Q: What is the target, and where does the binder sit?

A: It is an FHA domain-containing protein from Pseudomonadota. The binder, an antibody Fv, covers a highly charged patch of loops and strands.

Q: Here are the starting sequences.

Target: MASLSQLVDSVVVTTFEVDKPEVRVGRRADNDIRIDEISVSGHHALIECVANAYLEGTVDYYITDRSSTNGTFVNDLRISDRQRLNSGDRVRIGWNEFRFVDEDESAMEKTAYILD

Starting binder: VH: EVQLVESGGGLVQPGGSLRLSCAASGFTISYYSMSWVRQAPGKGLEWVATILSTRDETYYLDSVKGRFTISRDSSKNTLYLQMNSLRAEDTAVYYCAPESEYSASYWGQGTLVTVSS VL: DIQMTQSPSSLSASVGDRVTITCKASQNIENEVAWYQQKPGKAPKTLIYLTSFLHTGVPSRFSGSGSGTDFTLTISSLQPEDFATYFCLQDYDLSETFGQGTKVEIK

In silico complex, binder last:
Amino acid sequence: MASLSQLVDSVVVTTFEVDKPEVRVGRRADNDIRIDEISVSGHHALIECVANAYLEGTVDYYITDRSSTNGTFVNDLRISDRQRLNSGDRVRIGWNEFRFVDEDESAMEKTAYILD
Amino acid sequence: EVQLVESGGGLVQPGGSLRLSCAASGFTISYYSMSWVRQAPGKGLEWVATILSTRDETYYLDSVKGRFTISRDSSKNTLYLQMNSLRAEDTAVYYCAPESEYSASYWGQGTLVTVSS
Amino acid sequence: DIQMTQSPSSLSASVGDRVTITCKASQNIENEVAWYQQKPGKAPKTLIYLTSFLHTGVPSRFSGSGSGTDFTLTISSLQPEDFATYFCLQDYDLSETFGQGTKVEIK
Repeated sequence: MASLSQLVDSVVVTTFEVDKPEVRVGRRADNDIRIDEISVSGHHALIECVANAYLEGTVDYYITDRSSTNGTFVNDLRISDRQRLNSGDRVRIGWNEFRFVDEDESAMEKTAYILD
Repeated sequence: EVQLVESGGGLVQPGGSLRLSCAASGFTISYYSMSWVRQAPGKGLEWVATILSTRDETYYLDSVKGRFTISRDSSKNTLYLQMNSLRAEDTAVYYCAPESEYSASYWGQGTLVTVSS
Repeated sequence: DIQMTQSPSSLSASVGDRVTITCKASQNIENEVAWYQQKPGKAPKTLIYLTSFLHTGVPSRFSGSGSGTDFTLTISSLQPEDFATYFCLQDYDLSETFGQGTKVEIK
């Protein structure tokens, strides 16, 4: 289970679930995550959930920019290719800031710590 | 393997009703915004209706608005098109598919609706 | 409503030819264009979305370009399996519109 939480002045104002194989992000109403703000392209980015080939039962998350006008950024770096998302990553869609959280990744870290 | 299978087409008189079904396997229909697209014999493609993945918001071609209803049943993994007050110009093969901006690109084989006296 | 005018309505070409099909929108639709291929008796197949992105499994000889009102599908080297009718689609305002189609015939 993963989420993308929108930040305004470092405060979470909205949280979107990333619970589908493909999550469309953009300004238009047909996106799964709609950001109705002028800096966002109609179909701006795509988030994909991909089964991990090595860790059975886990999912990796990737983000791709869809030739957006103002770009997609992960940890302040503009992406040009498909980019893996890790829990805690900062994602920017145009001028809109988000934090990505992957609860399974965080839970695996917590479990490994307890078992140590 | 992904399959989308349309059914429920047939011969119907003007003013009649049909319900089309699009049954999905290997593909979870509620994860995607889904559309019906039709093609009259020997003619091009015409978008009919869309249901969005996130709020079940619906959009229709003007000529079918008020007569057709797109819906889905997630428990049956099936998309529907309820067609009422059918007219001769509704005669077409009807296809279901996810919207094109998804990387998933699957179309059914279509179901024929014929509206004639 | 946004109109999509496709040209030519048909064309004949030889294997190996470069084929170009155009769509013109009645208003600015940014990059919200998709292209479909349909063979006789078969369901359509999505080739390209958002003007220039190839769907999975679509050969690289297909490409799309354009912006605003003028959009182009190009087949760089026509193959026998490319004999089909091609449609553009606008998806700008949730009221989708297909072009009239272009039938590509092999000489």

How should I read the results?

A: All structures and binding outcomes are computational estimates, and none has been measured. Numbering is sequential along each chain. Binder residues are marked VH or VL, and unmarked residues are the target's. Each mutant is made from the running best and compared with it, beginning with the starting design.

Q: VH Y102, in CDR-H3, lies against E22 and R24 and hydrogen bonds to R24. Is VH Y102L a predicted gain-of-affinity mutation?

A: No, predicted affinity is about the same. Leucine leaves R24 for L46 and E48, and its backbone bonds to E22. Neighbouring contacts also shift, so gains may offset losses.

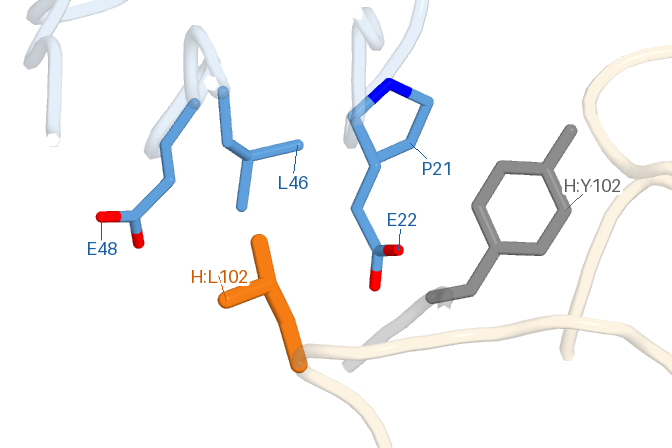
VH Y102L near P21, E22, L46 and E48, with the old binder overlaid on the new pose, the old side chain gray, the new one orange and target residues blue. Dashes in these pictures mark polar contacts in a single prediction; the description keeps to bonds found in a majority of the models.

Q: VH Y59, in CDR-H2, grazes A29. Does VH Y59F weaken or strengthen the modelled grip?

A: Neither, it is essentially unchanged. Phenylalanine makes no lasting contact, and the hydroxyl probably contributed little at this edge.

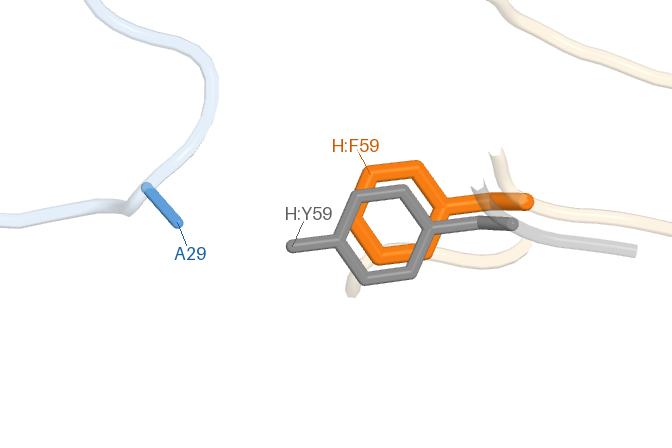
VH Y59F beside A29.

Q: VL L94, in CDR-L3, rests against R28 and D30. Characterise the predicted outcome of VL L94I.

A: Unchanged binding, or nearly so. Isoleucine only brushes R28, suggesting that leucine's close fit is dispensable.

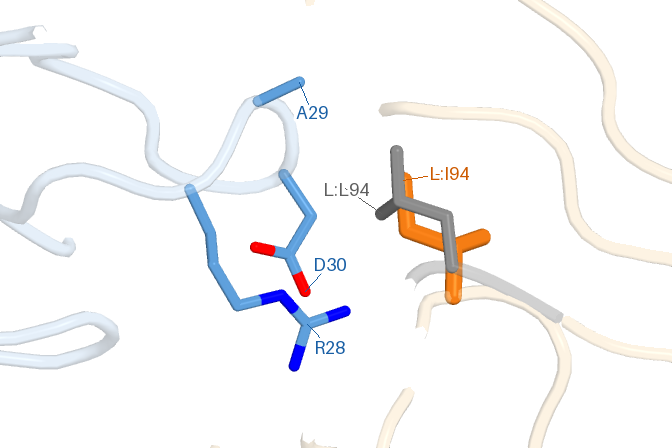
VL L94I with R28, A29 and D30.

Q: Nearby, VL Y92 hydrogen bonds to R28 through its own backbone. Is VL Y92W expected to gain affinity?

A: No, predicted affinity holds about level. Tryptophan keeps that bond, which needs no particular side chain.

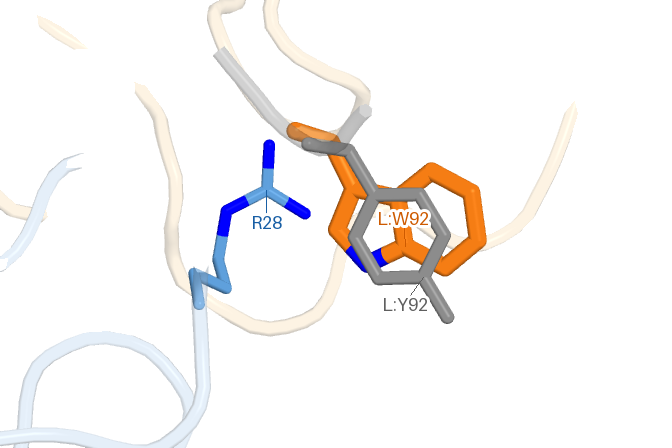
VL Y92W beside R28.

Q: VH Y31, in CDR-H1, leans on K20 and P21. Does VH Y31F, together with VL Y92F at the R28 contact, weaken or strengthen the modelled grip?

A: Neither, it stays much the same. Both phenylalanines preserve the contacts, so neither hydroxyl seems necessary.

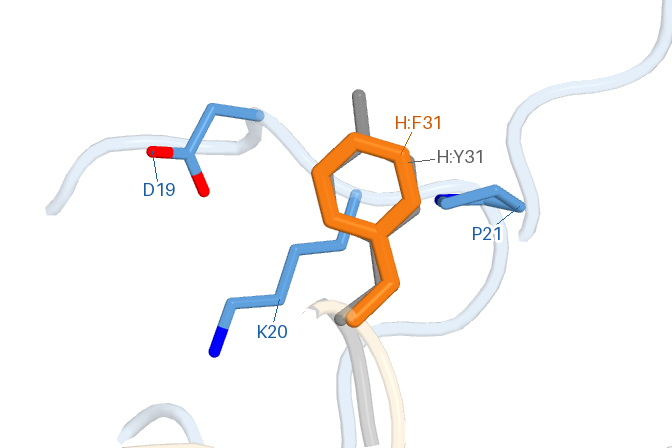
VH Y31F with D19, K20 and P21.

Q: Characterise the predicted outcome of VH Y31E with VL F53Y. The former ring meets K20 and P21, and the latter, in CDR-L2, meets R66.

A: Impaired binding. Glutamate still touches K20 and P21, while tyrosine adds hydrogen bonds to the backbone of D65 and S67. Losing a ring against proline, or placing an acid near D19, may be costly, but the mutations cannot be judged separately.

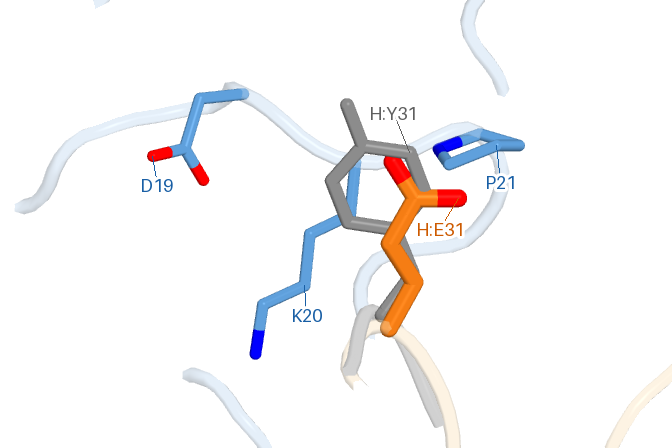
VH Y31E with D19, K20 and P21.

Q: VL N31, in CDR-L1, skims R66 and S67. Is VL N31W a predicted gain in affinity?

A: No, it reduces predicted affinity. Tryptophan finds no stable contact, and VH E101 loses its backbone bond to R66. The bulk may disturb its neighbours.

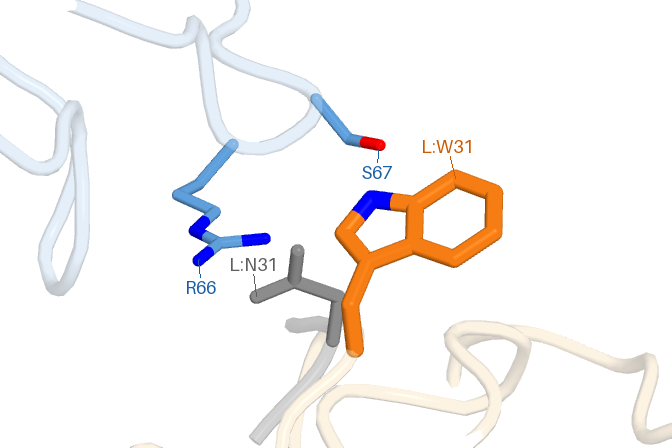
VL N31W near R66 and S67.

Q: VH S33, in CDR-H1, hydrogen bonds to R24, and VH S103, in CDR-H3, bonds to E22 through both backbone and side chain. Does VH S33N with VH S103K weaken or strengthen the modelled grip?

A: It strengthens it, and this becomes the running best. Asparagine bonds to the backbone of D30. Lysine keeps the backbone bond to E22 and reaches E48 to form a salt bridge, though it also approaches the positive R82. The new charge pair plausibly helps, but either mutation could be responsible.

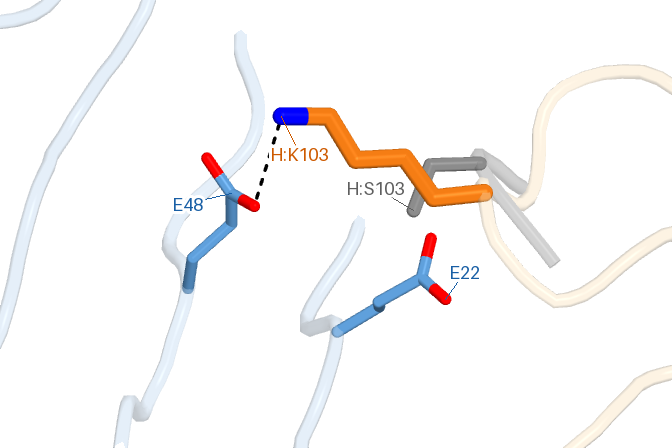
VH S103K with E22 and E48.

Q: VH Y32, in CDR-H1, now lightly touches P21 and E22, as VL N31 does R66. Characterise the predicted outcome of VH Y32F with VL N31Q.

A: Impaired binding. Phenylalanine grazes E22, glutamine grazes S67, and VL Y92 no longer nestles against R28. Such small changes do not clearly explain the decline.

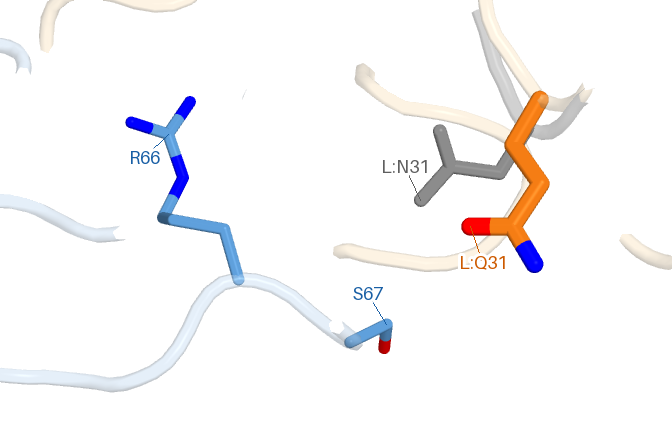
VL N31Q near R66 and S67.

Q: Is VH Y32R, at that same light contact, predicted to gain affinity when paired with VL Y49P? That framework tyrosine lies against R66.

A: No, predicted affinity falls sharply, and the binder cannot be placed reliably. Proline might distort the framework leading into CDR-L2, but there are no trustworthy contacts to show which mutation matters.

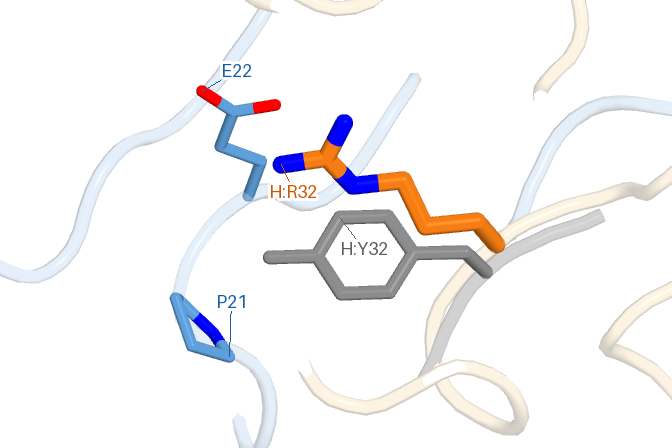
VH Y32R with P21 and E22.

Q: VH Y102 still contacts E22 and R24, and VL F53 rests on R66 and S67. Does VH Y102E with VL F53Y weaken or strengthen the modelled grip?

A: It weakens it. Glutamate forms a salt bridge with R24 but sits near the negative E22, and VH A104 loses its backbone bond to E22. Repulsion may contribute. However, VL F53Y, despite bonding to S67, appears in both this decline and an earlier one, so it is also suspect.

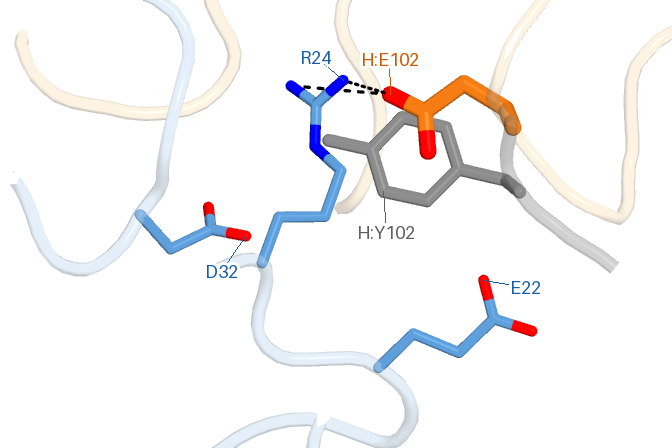
VH Y102E with E22, R24 and D32.

Q: VH E101, in CDR-H3, forms a salt bridge with R24 and touches H43. Characterise the predicted outcome of VH E101Y.

A: Essentially unchanged binding. Tyrosine gives up the bridge but stays against H43, and VH K103 gains contact with L46. Packing may compensate for the lost charge.

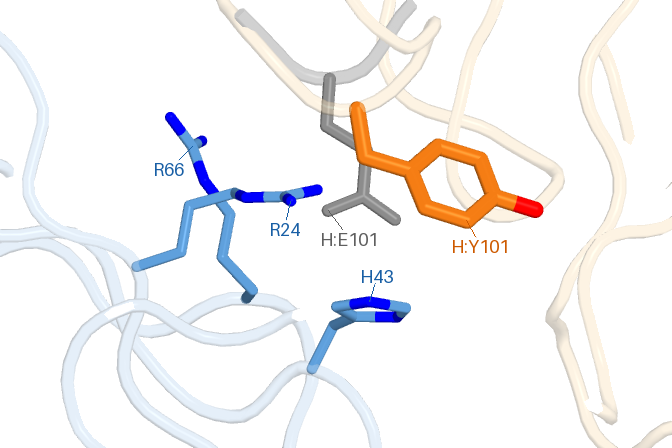
VH E101Y with R24, H43 and R66.

Q: VH K103 pairs with E48, while VL E30, in CDR-L1, now just skims R27 and R28. Is VH K103R with VL E30M expected to gain affinity?

A: No, predicted affinity drops. Arginine keeps the E48 bridge, whereas methionine makes no lasting contact. Removing an acid near two target arginines is a plausible cause, though it is not tested alone.

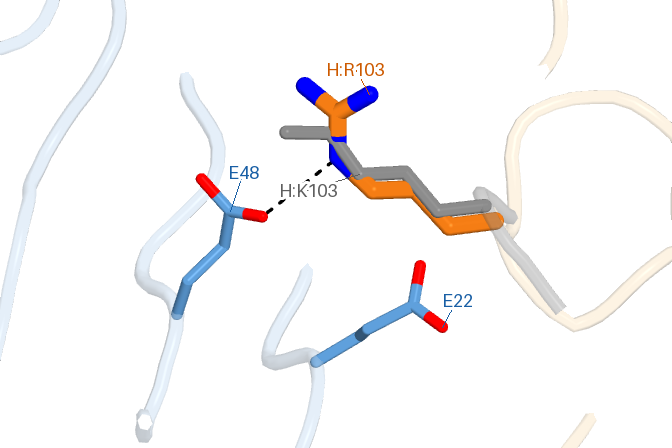
VH K103R with E22 and E48.

Q: VH Y31 lies against K20 and P21, and VL Y49 against R66. Does VH Y31F with VL Y49D weaken or strengthen the modelled grip?

A: It strengthens it, and both mutations join the running best. Phenylalanine keeps the same contacts, and aspartate forms a salt bridge with R66. That bridge is the likelier cause, since VH Y31F was part of a neutral pair earlier, but neither mutation is isolated.

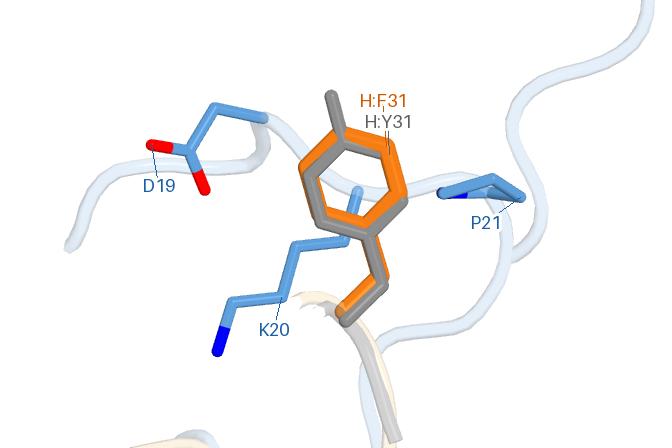
VH Y31F with D19, K20 and P21.

Q: In this background, VH E101 bridges to R24 and its backbone bonds to R66. Characterise the predicted outcome of VH E101Y here.

A: Improved binding, making this the running best. Tyrosine settles against H43 and keeps the backbone bond. VH Y32 gains a hydrogen bond to E22, and the backbone of VH S100 gains one to R24. The same mutation was neutral before, so context matters. Perhaps VL D49 now supplies enough negative charge nearby to make the glutamate expendable.

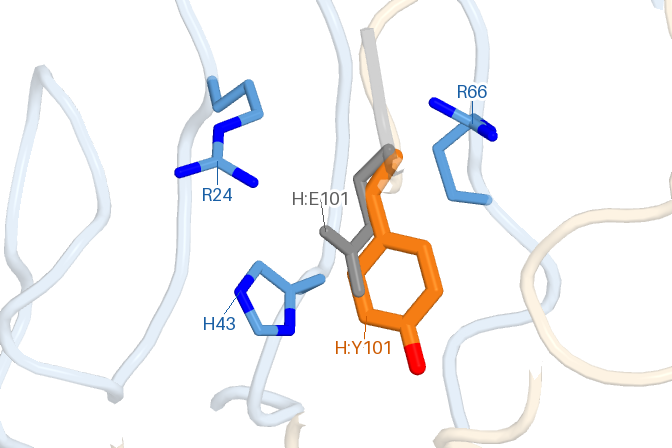
VH E101Y with R24, H43 and R66.

Q: VH Y102 rests on E22 and R24, and VL E32, in CDR-L1, bonds to both the backbone and side chain of H43. Is VH Y102L with VL E32D a predicted gain in affinity?

A: No, it reduces predicted affinity. The shorter aspartate loses the bond to the H43 backbone. Leucine shifts toward L46 and E48, VH Y101 leaves H43, and the recently gained VH Y32 and VH S100 bonds disappear. Either disruption could matter.

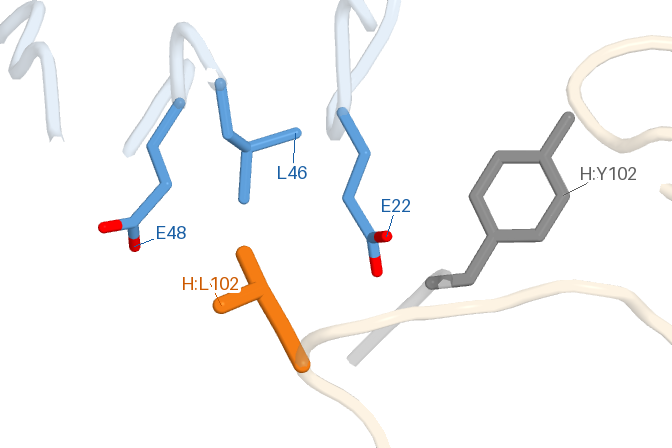
VH Y102L near E22, L46 and E48, with the old binder overlaid on the new pose.

Q: Does VH Y102L, again replacing the ring at E22 and R24, weaken or strengthen the modelled grip alongside VH A104M? That CDR-H3 alanine bonds to E22 through its backbone.

A: It weakens it. Methionine has no stable contact, and leucine lies against E22 and E48. VH Y101 again leaves H43, and the same two hydrogen bonds vanish. Leucine was tolerated at the start, but may now upset the arrangement around VH Y101, although both recent mutants carry a second change.

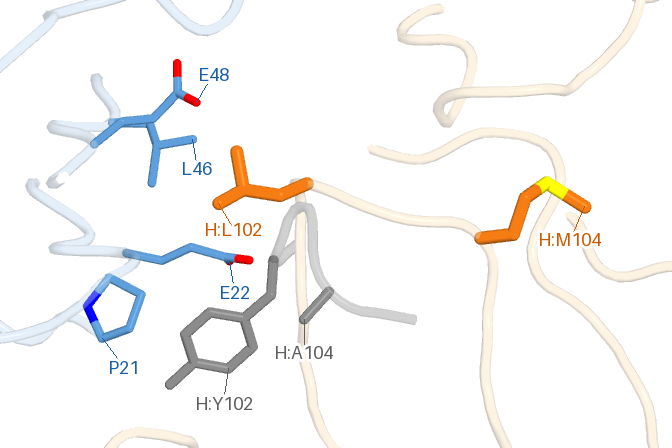
VH Y102L and VH A104M near P21, E22, L46 and E48, with the old binder overlaid on the new pose.

Q: VH E99, in CDR-H3, forms a salt bridge with R24 while sitting close to D30. VL L50, in CDR-L2, touches H43 and R66. Characterise the predicted outcome of VH E99S with VL L50Y.

A: Impaired binding. Serine loses contact with the target, while tyrosine keeps leucine's partners. Losing the remaining salt bridge to R24 probably outweighs any relief from D30, though the larger ring could also contribute.

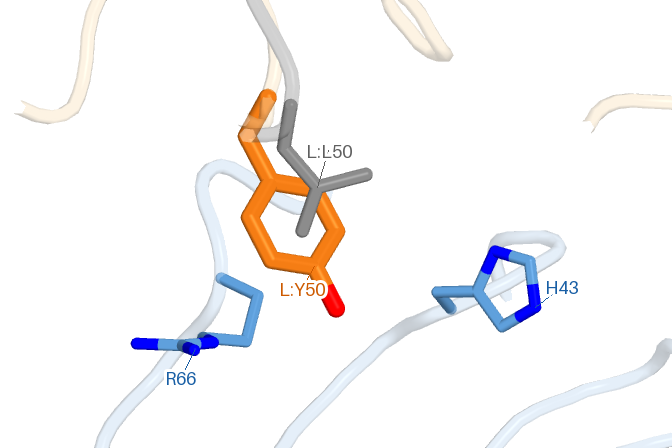
VL L50Y with H43 and R66.

Q: Which design is best overall?

A: The one carrying VH Y31F, VH S33N, VH E101Y, VH S103K and VL Y49D. It is predicted to bind far better than the start, with a confidently modelled interface.

Final binder: VH: EVQLVESGGGLVQPGGSLRLSCAASGFTISFYNMSWVRQAPGKGLEWVATILSTRDETYYLDSVKGRFTISRDSSKNTLYLQMNSLRAEDTAVYYCAPESYYKASYWGQGTLVTVSS VL: DIQMTQSPSSLSASVGDRVTITCKASQNIENEVAWYQQKPGKAPKTLIDLTSFLHTGVPSRFSGSGSGTDFTLTISSLQPEDFATYFCLQDYDLSETFGQGTKVEIK

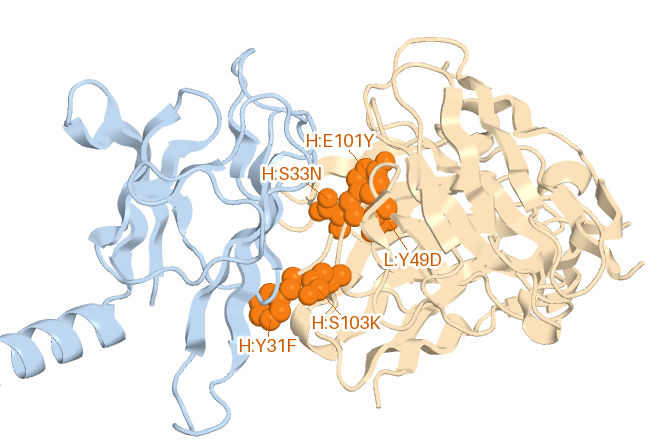
The whole final complex, with the target pale blue, the binder pale orange and side chains that differ from the start as orange spheres.

Q: What does this target want from a binder?

A: The predictions favor charges matched to individual partners: lysine at VH 103 for E48, aspartate at VL 49 for R66, and glutamates at VH 99 for R24 and VL 30 for R27. They favor aromatic rings at VH 31 against K20 and P21, at VH 102 against E22 and R24, and, in the final background, at VH 101 against H43. Hydrogen bonds complete the fit, from tyrosine at VH 32 and the CDR-H3 backbone to E22, asparagine at VH 33 to D30, and glutamate at VL 32 to H43.

VH 59, VL 92 and VL 94 tolerate similar side chains without predicted gain. The predictions discourage tryptophan at VL 31. With less certainty, because the mutations come in pairs, they also discourage acids at VH 31 or VH 102, tyrosine at VL 53, methionine at VH 104, a shorter acid at VL 32, and especially arginine at VH 32 combined with proline at VL 49.